Scientist: The target is a ribosomal protein eL8/eL30/eS12/Gadd45 domain-containing protein from Bacillota.

Target sequence: MREKALNLLGLMRKANALRIGEEETGAAVREHEAKLVLLASDASPNARKRASGYMYGSKAPLITVPFTKEEISEHVGKPGCSMAAVCDIGFADALMQRLCDISPQEYDEAAQIIQRRAQESKKRKDDVRQKNKSTGKRRTNA

Starting minibinder: QSEARIAYYLRDELGEVDGEASPEERAEAEDMLEVLAPIFAYSDNDDAVYRLYREYRAYLRKLRRQ

The predicted pose of the binder on its target:
């Protein structure tokens, strides 16, 4: 359970979908790239307060993962991982599902928000695919 | 659109690994694709999808060369 969630953070890093650290996390939120913001379980009170400040006006959930800075660092290959931003809704949904397997009561609310947004993303992609099929069948003139 | 094609192409390439990889390696590759496929389906970050596609494809091609 835990290892699957930790390995997913590593995949996010390889896909360039995980921005790590206070500066990068704040930037991702301001740029509207952050879909989910994570805090390590042993993040300091000051780090938690700073992350909360970044989230003002943002629709992205802020959660604490059940992993220490060290556990995260070992899987993403970067030291000092007190916070990070997940910058892809598909990855965010996959992570929340695994966190719910570990602690459903703690993560259910955030998981539902993220799942809804992932479904909206898929629906938009499905609508584009349906339009392309319809356009090819209907006519050739403007 | 491209995301649906990516999953299709990766499944096709995975089929080509069958004769070159051990059963354990094949099973690991299949497990990895099962993790990736829903990410591709729901993703809203094309750069992340493309990077992940390239990483997994490179992995499969190494298995074929064994």
């Amino acid at each position: 359970m835990r290892e699957k969630a930790l390995n997913l953070l590593g995949l996010m890093r390889k896909a360039n979908a995980l921005r790590i650290g206070e500066e990068e996390t704040g930037a991702a939120v301001r740029e509207h790239e952050a879909k989910l913001v994570l805090l390590a379980s042993d993040a300091s009170p000051n780090a938690r307060k700073r992350a909360s400040g970044y989230m003002y006006g943002s629709k992205a959930p802020l959660i604490t993962v059940p992993f220490t800075k060290e556990e995260i660092s070992e899987h993403v290959g970067k030291p000092g991982c007190s916070m990070a931003a997940v910058c892809d809704i598909g990855f965010a949904d996959a992570l929340m599902q695994r966190l719910c397997d570990i602690s459903p009561q703690e993560y259910d609310e955030a998981a539902q928000i993220i799942q809804r947004r992932a479904q909206e993303s898929k629906k938009r992609k499905d609508d584009v695919r349906q339009k392309n099929k319809s356009t090819g069948k209907r006519r050739t003139n403007a | 659109q491209s995301e649906a094609r990516i999953a299709y192409y990766l499944r096709d390439e995975l089929g080509e690994v069958d004769g070159e990889a051990s059963p354990e390696e094949r099973a690991e590759a299949e497990d990895m694709l099962e993790v990736l496929a829903p990410i591709f389906a729901y993703s809203d970050n094309d750069d992340a999808v493309y990077r992940l596609y390239r990483e997994y494809r490179a992995y499969l091609r190494k298995l074929r060369r064994q």

Colleague: All structures and binding outcomes here are predictions from a modelled interface, not measurements.

Scientist: The first step puts aspartate in place of Ala41 and glutamine in place of Tyr42, in the binder's second helix. Ala41's backbone hydrogen-bonds to target Lys125, while Tyr42 lies against target Ala118, Gln119 and Lys122. Does this raise predicted binding?

Colleague: It doesn't; it lowers it. Asp41 touches target Lys122 but loses the Lys125 bond, and Gln42 gives up target Gln119 and Lys122. Losing the ring's broad surface may matter, though either substitution could be responsible.

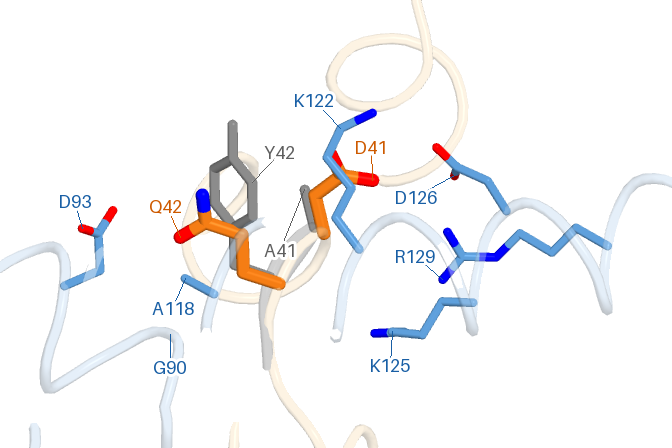
Aspartate at 41 and glutamine at 42 near target Ala118, Lys122 and Lys125, with old side chains gray, new ones orange and target residues blue. The close-ups each come from a single predicted structure, whose polar contacts are dashed; some don't hold up in repeat predictions, and the text doesn't count them.

Scientist: Next come alanine in place of Glu16, a first-helix residue with no lasting target contact, and leucine in place of Ile39, which rests on target Gly90, Phe91 and Ala94. Is this a better binder?

Colleague: No, it's predicted to be far worse. The model cannot place it reliably on the target, so there are no contacts to tell us which substitution hurts.

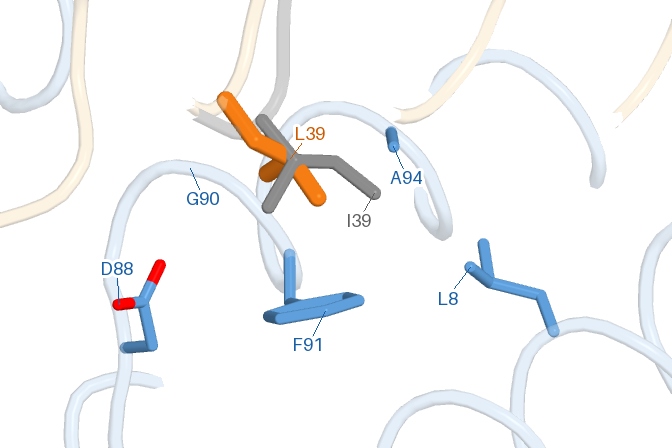
Leucine in place of Ile39, near target Gly90, Phe91 and Ala94.

Scientist: Take glutamate alone in place of Ala41, whose backbone bonds to target Lys125. What does that do to the interaction?

Colleague: It tightens the predicted interaction. Glu41 keeps that bond and forms a salt bridge with target Lys122. A long acidic side chain plausibly suits this lysine-rich helix. This becomes the baseline.

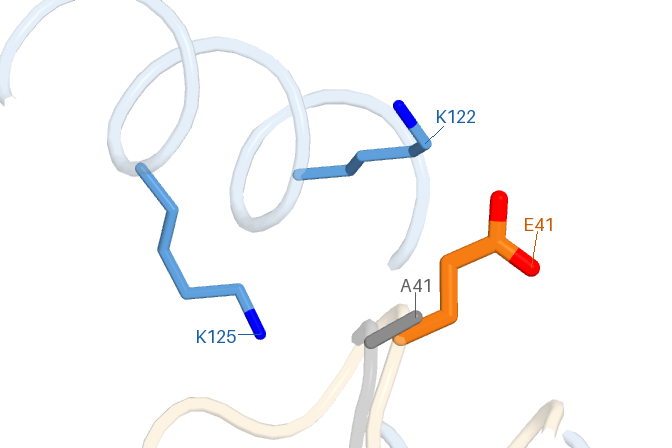
Glutamate in place of Ala41, with target Lys122 and Lys125.

Scientist: Now glutamate in place of Asp44, in the binder's loop, and threonine in place of Ala48, in its third helix. Asp44 pairs with target Lys35 and bonds to the backbone of target Ile89; Ala48 grazes target Ala15, Ala17 and Asp88. Does binding rise?

Colleague: It doesn't; predicted binding falls sharply. Glu44 pairs with target Lys35 and Arg124, but the Ile89 bond goes, as do bonds from its loop neighbours. The loop's fit may matter more than added charge pairing, though Thr48 could also disturb it.

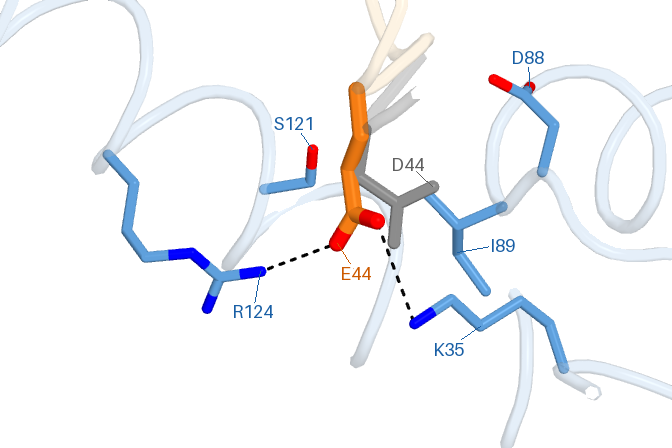
Glutamate in place of Asp44, with target Lys35, Ile89 and Arg124.

Scientist: Does histidine in place of Pro38, with isoleucine in place of Glu55, make a better binder? They sit in the second and third helices, and neither old residue steadily touches the target.

Colleague: Yes, by the prediction it does. His38 hydrogen-bonds to target Asp93 and rests on Ala94, while Ile55 meets target Lys14. The binder's Asp31 and Glu34 also gain salt bridges. Filling unused surface probably helps, and removing proline may steady the helix. Both substitutions join the baseline.

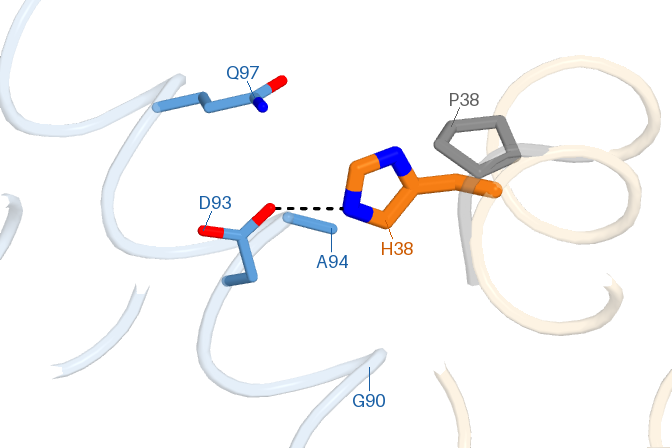
Histidine in place of Pro38, near target Asp93 and Ala94.

Scientist: Consider leucine in place of Ile39, now against target Gly90 and Phe91, with alanine in place of Ser43, a loop residue hydrogen-bonded to target Asp88. What happens to the interaction?

Colleague: It tightens in the model, and both are carried forward. Leu39 keeps those contacts and adds a backbone bond to target Lys125. Ala43 loses the Asp88 bond but retains backbone bonds to target Ser121 and Lys125. Leucine is evidently acceptable here, so its earlier poor showing may reflect Ala16 or the different background.

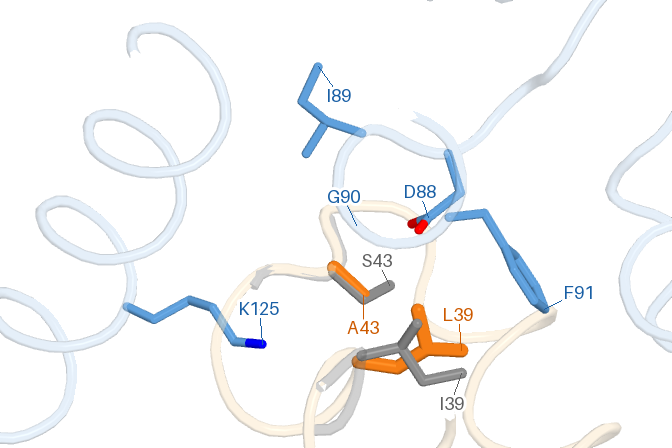
Leucine at 39 and alanine at 43, with target Asp88, Gly90, Phe91 and Lys125.

Scientist: Next, isoleucine in place of Met32, which touches target Leu11, and aspartate in place of Leu52, which brushes target Leu11, Ala15 and Phe91. Does that raise binding?

Colleague: It doesn't; the prediction is far lower, with no dependable bound arrangement. Burying a charge beside that greasy patch is a likely cost, but Ile32 may contribute. The baseline stands.

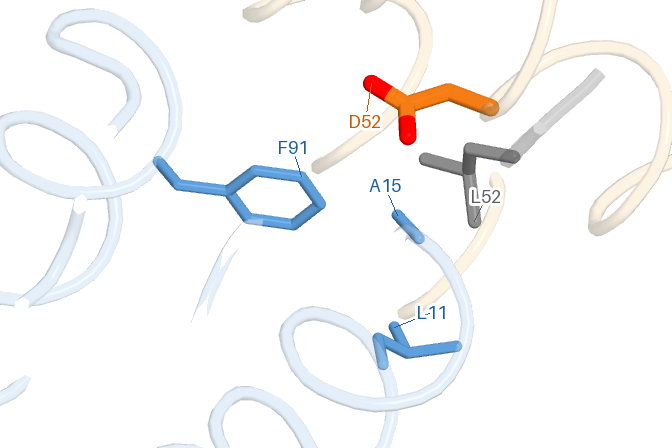
Aspartate in place of Leu52, near target Leu11, Ala15 and Phe91.

Scientist: Does asparagine in place of Arg51 improve the binder? That third-helix arginine lies along target Ala15 and Asn16.

Colleague: No, it's predicted to be much worse, and its position on the target becomes uncertain. Arginine's long chain may supply useful packing in this background, but the contacts don't explain so large a drop.

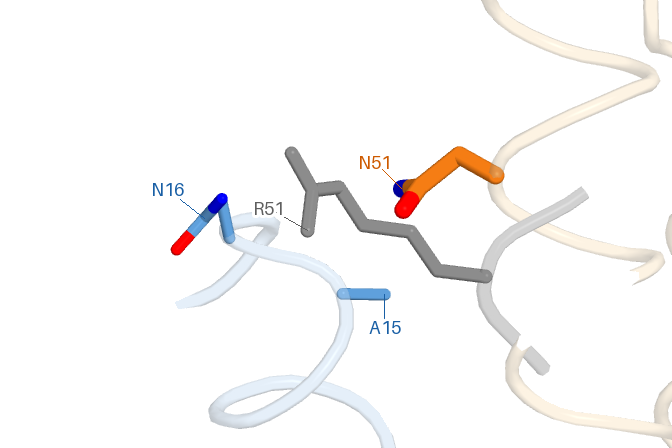
Asparagine in place of Arg51, with target Ala15 and Asn16.

Scientist: Now aspartate in place of Glu3, which pairs with target Arg129 from the first helix, and asparagine in place of His38, which contacts target Gly90, Asp93 and Ala94. How does the interaction respond?

Colleague: It loosens in the prediction. Asp3 keeps the salt bridge. Asn38 bonds to target Asp93 and the Gly90 backbone but no longer covers Ala94, so hydrogen bonds may not replace the ring's packing.

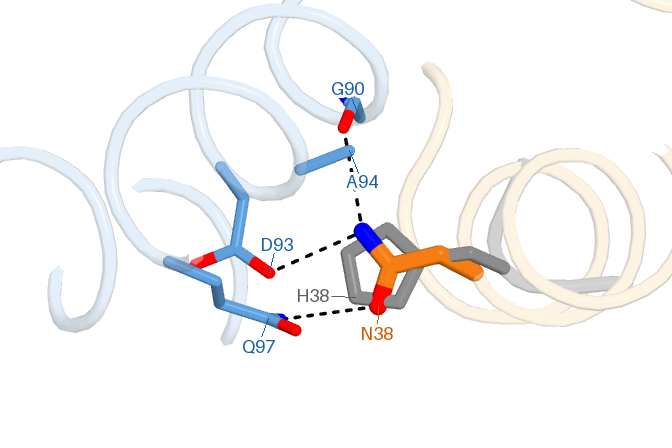
Asparagine in place of His38, near target Gly90, Asp93 and Ala94.

Scientist: Suppose serine returns in place of Ala43, which bonds through its backbone, with methionine in place of Leu52, at the edge of the target's Leu11 and Phe91 patch. Does binding rise?

Colleague: It doesn't; predicted binding is about flat. Ser43 regains target Asp88 and Met52 settles against the patch, but the binder's Val35 loses target Leu11 and some salt bridges go. Gains and losses may cancel. Neither is kept.

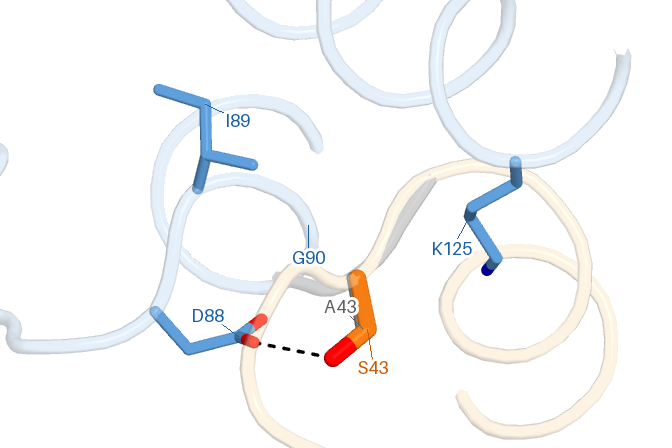
Serine in place of Ala43, near target Asp88 and Lys125.

Scientist: What about that methionine in place of Leu52 together with asparagine in place of Arg51, the residue along target Ala15 and Asn16? A better binder?

Colleague: No, it's predicted to be about the same, so the baseline stays. Asn51 bonds to the backbone of target Ala15, and Met52 contacts target Leu11 and Phe91. Since Asn51 alone fares so badly, methionine appears to compensate, perhaps by anchoring the third helix.

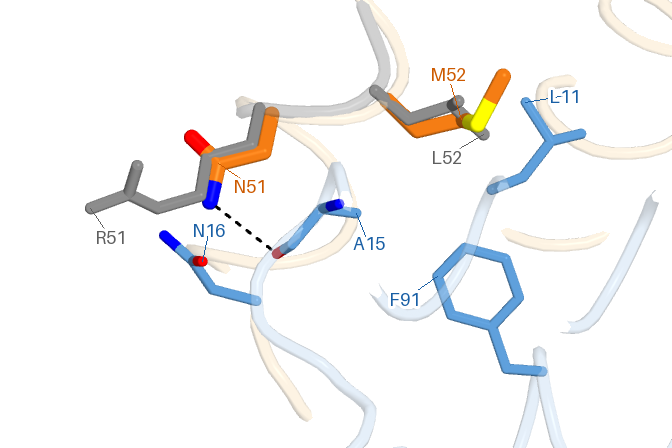
Asparagine at 51 and methionine at 52, with target Leu11, Ala15, Asn16 and Phe91.

Scientist: Then tryptophan in place of Asp31, which pairs with target Lys4 and Arg98, and valine in place of Asp44, the partner of target Lys35 and Ile89. What does that do?

Colleague: It loosens the modelled interaction. Trp31 spreads over target Lys4, Asn7, Leu8 and Arg98, while Val44 only skims the target. Both positions lose their salt bridges, and the extra surface apparently doesn't make up for that.

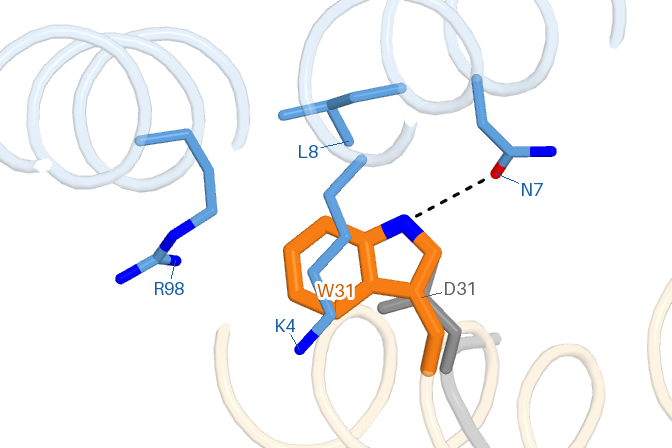
Tryptophan in place of Asp31, with target Lys4, Asn7, Leu8 and Arg98.

Scientist: Does tyrosine in place of Glu41, with valine in place of Leu52, raise binding? Glu41 rests on target Lys122, and Leu52 lightly touches target Leu11, Ala15 and Phe91.

Colleague: It doesn't; it lowers the prediction. Tyr41 still meets target Lys122, and Val52 contacts target Leu11 and Phe91. The binder's Met32 loses target Leu11, among other changes, but the contacts offer no clear cause.

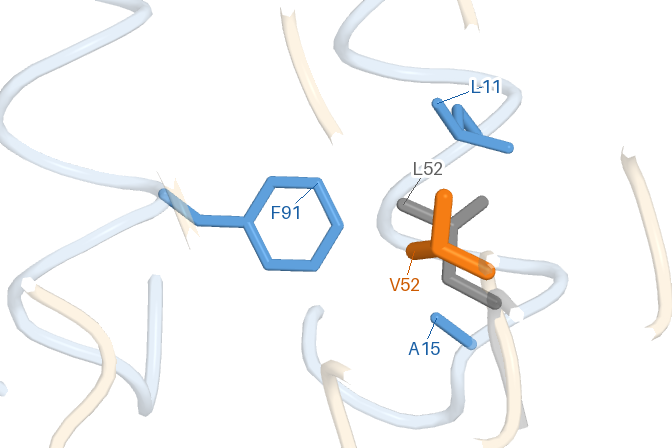
Valine in place of Leu52, near target Leu11, Ala15 and Phe91.

Scientist: Take serine in place of His38, which sits over target Gly90, Asp93 and Ala94, and aspartate in place of Asn45, a loop residue bonded to target Cys87 and Asp88. Is the binder better?

Colleague: No, far worse in the prediction, with no trustworthy placement. Serine lacks the ring's surface, and Asp45 would put a negative charge beside target Asp88. Either could be costly.

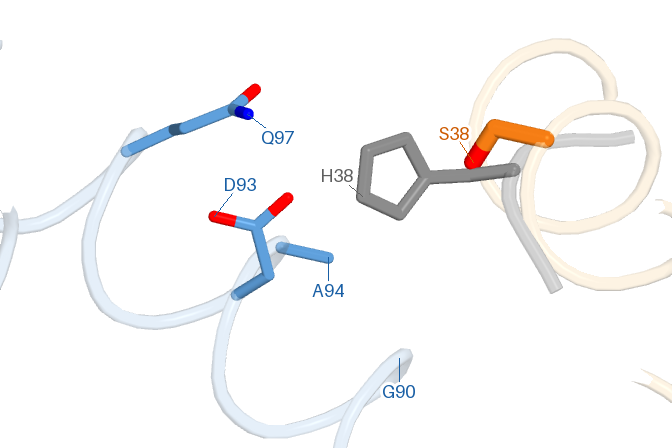
Serine in place of His38, near target Gly90, Asp93 and Ala94.

Scientist: Now methionine in place of Phe40, whose backbone bonds to target Lys125, and valine in place of Arg51, beside target Ala15 and Asn16. What happens to the interaction?

Colleague: It's predicted to loosen greatly. Met40 loses that bond, Val51 reaches only target Ala15, and the binder's loop loses bonds to target Cys87 and Ile89. Phe40 may help hold the loop in shape, but the effects can't be separated.

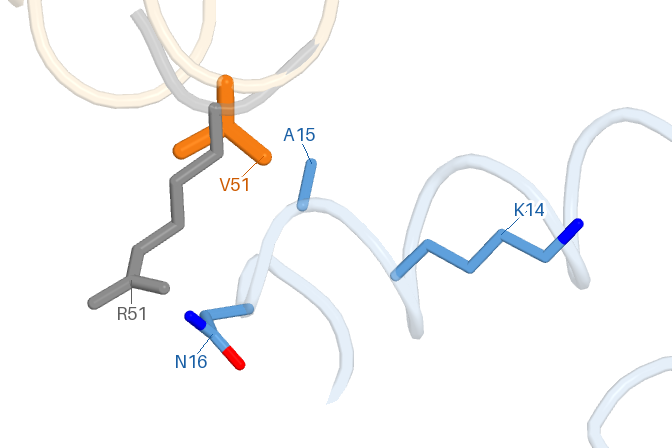
Valine in place of Arg51, near target Ala15 and Asn16.

Scientist: Does phenylalanine in place of Tyr42 raise binding? The tyrosine lies against target Ala118 and Lys122 and hydrogen-bonds to Gln119.

Colleague: It doesn't; predicted binding is essentially flat, and tyrosine stays. Phe42 keeps the packing without the bond to target Gln119, which suggests the ring matters more than the hydroxyl.

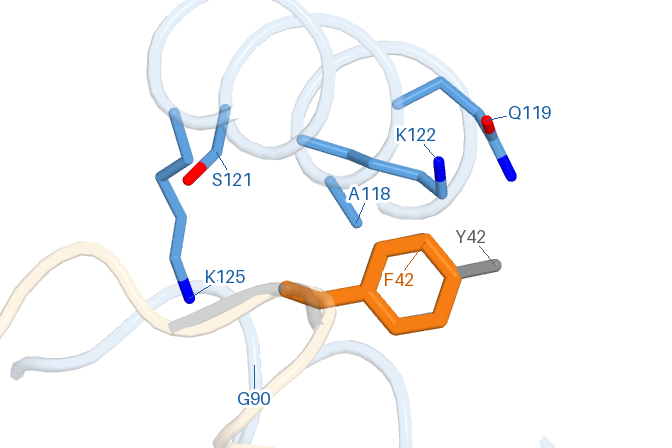
Phenylalanine in place of Tyr42, with target Ala118, Gln119 and Lys122.

Scientist: Next, arginine in place of Asn45, the partner of target Cys87 and Asp88, and valine in place of Ile55, which touches target Lys14. Does that make a better binder?

Colleague: No, the model finds it much worse. Arg45 only brushes target Asp88 despite the opposite charge, Val55 loses steady contact, and the binder shifts on the target. Arginine may be too long for this loop, and valine too short to reach.

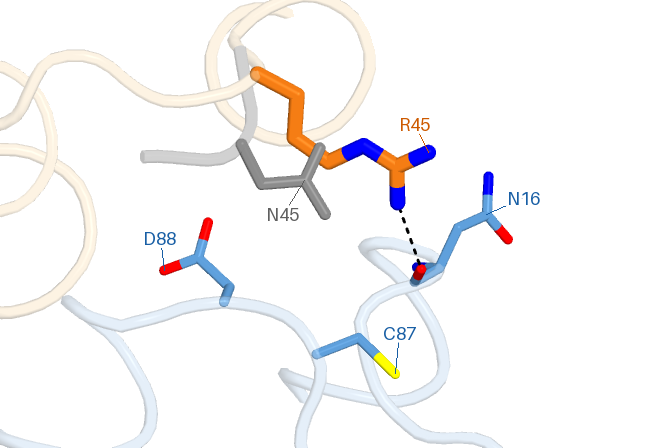
Arginine in place of Asn45, near target Cys87 and Asp88.

Scientist: And leucine in place of Ser2, which makes no lasting contact, with aspartate in place of Glu3, which pairs with target Arg129? What does that do to the interaction?

Colleague: Nothing notable; the predicted interaction holds, and neither is kept. Leu2 stays clear of the target and Asp3 only grazes Arg129, so that salt bridge seems dispensable. This also points to Asn38 as the likelier cost in the earlier step with Asp3.

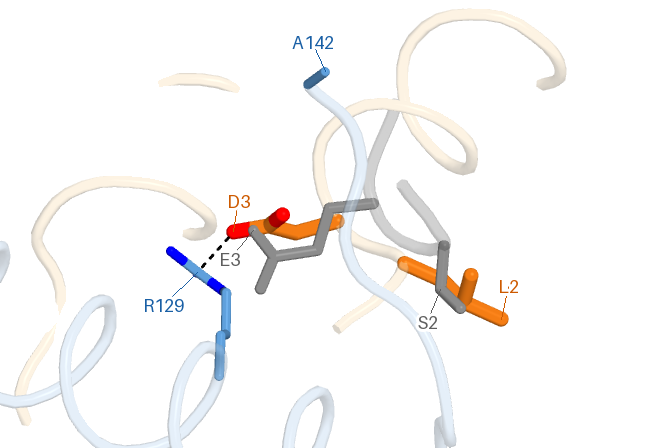
Leucine at 2 and aspartate at 3, with target Arg129 and Ala142.

Scientist: Which design is best overall?

Colleague: The baseline carrying His38, Leu39, Glu41, Ala43 and Ile55. It is predicted to bind far better than the start, with a confidently modelled interface.

Final sequence: QSEARIAYYLRDELGEVDGEASPEERAEAEDMLEVLAHLFEYADNDDAVYRLYRIYRAYLRKLRRQ

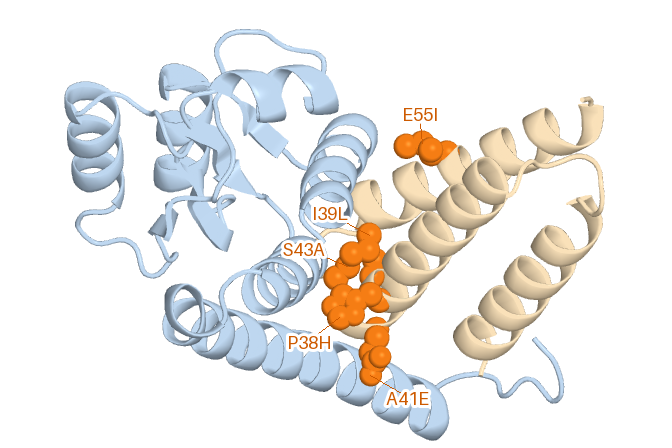
The final complex, with the target pale blue, the binder pale orange and side chains that differ from the start as orange spheres.

Scientist: So what does this target want from a binder?

Colleague: The predictions favor a second helix with acidic residues at 31, 34 and 41, facing target Lys4, Arg98 and Lys122, and nonpolar ones at 32, 35 and 39, over target Leu8, Leu11 and Phe91. They favor histidine at 38, against target Asp93 and Ala94, and an aromatic ring at 42. The backbone around 39 to 43 should stay within reach of target Ser121 and Lys125, with short, polar Asp44 and Asn45 fitting target Lys35 and Cys87 to Ile89.

On the third helix, they favor arginine at 51, leucine or methionine at 52, and isoleucine at 55; asparagine at 51 holds up only alongside Met52. The things to avoid, mostly inferred from paired substitutions, are a charge at 52, smaller side chains at 38, and replacing Asp44 or Asn45, even with a charge that looks complementary.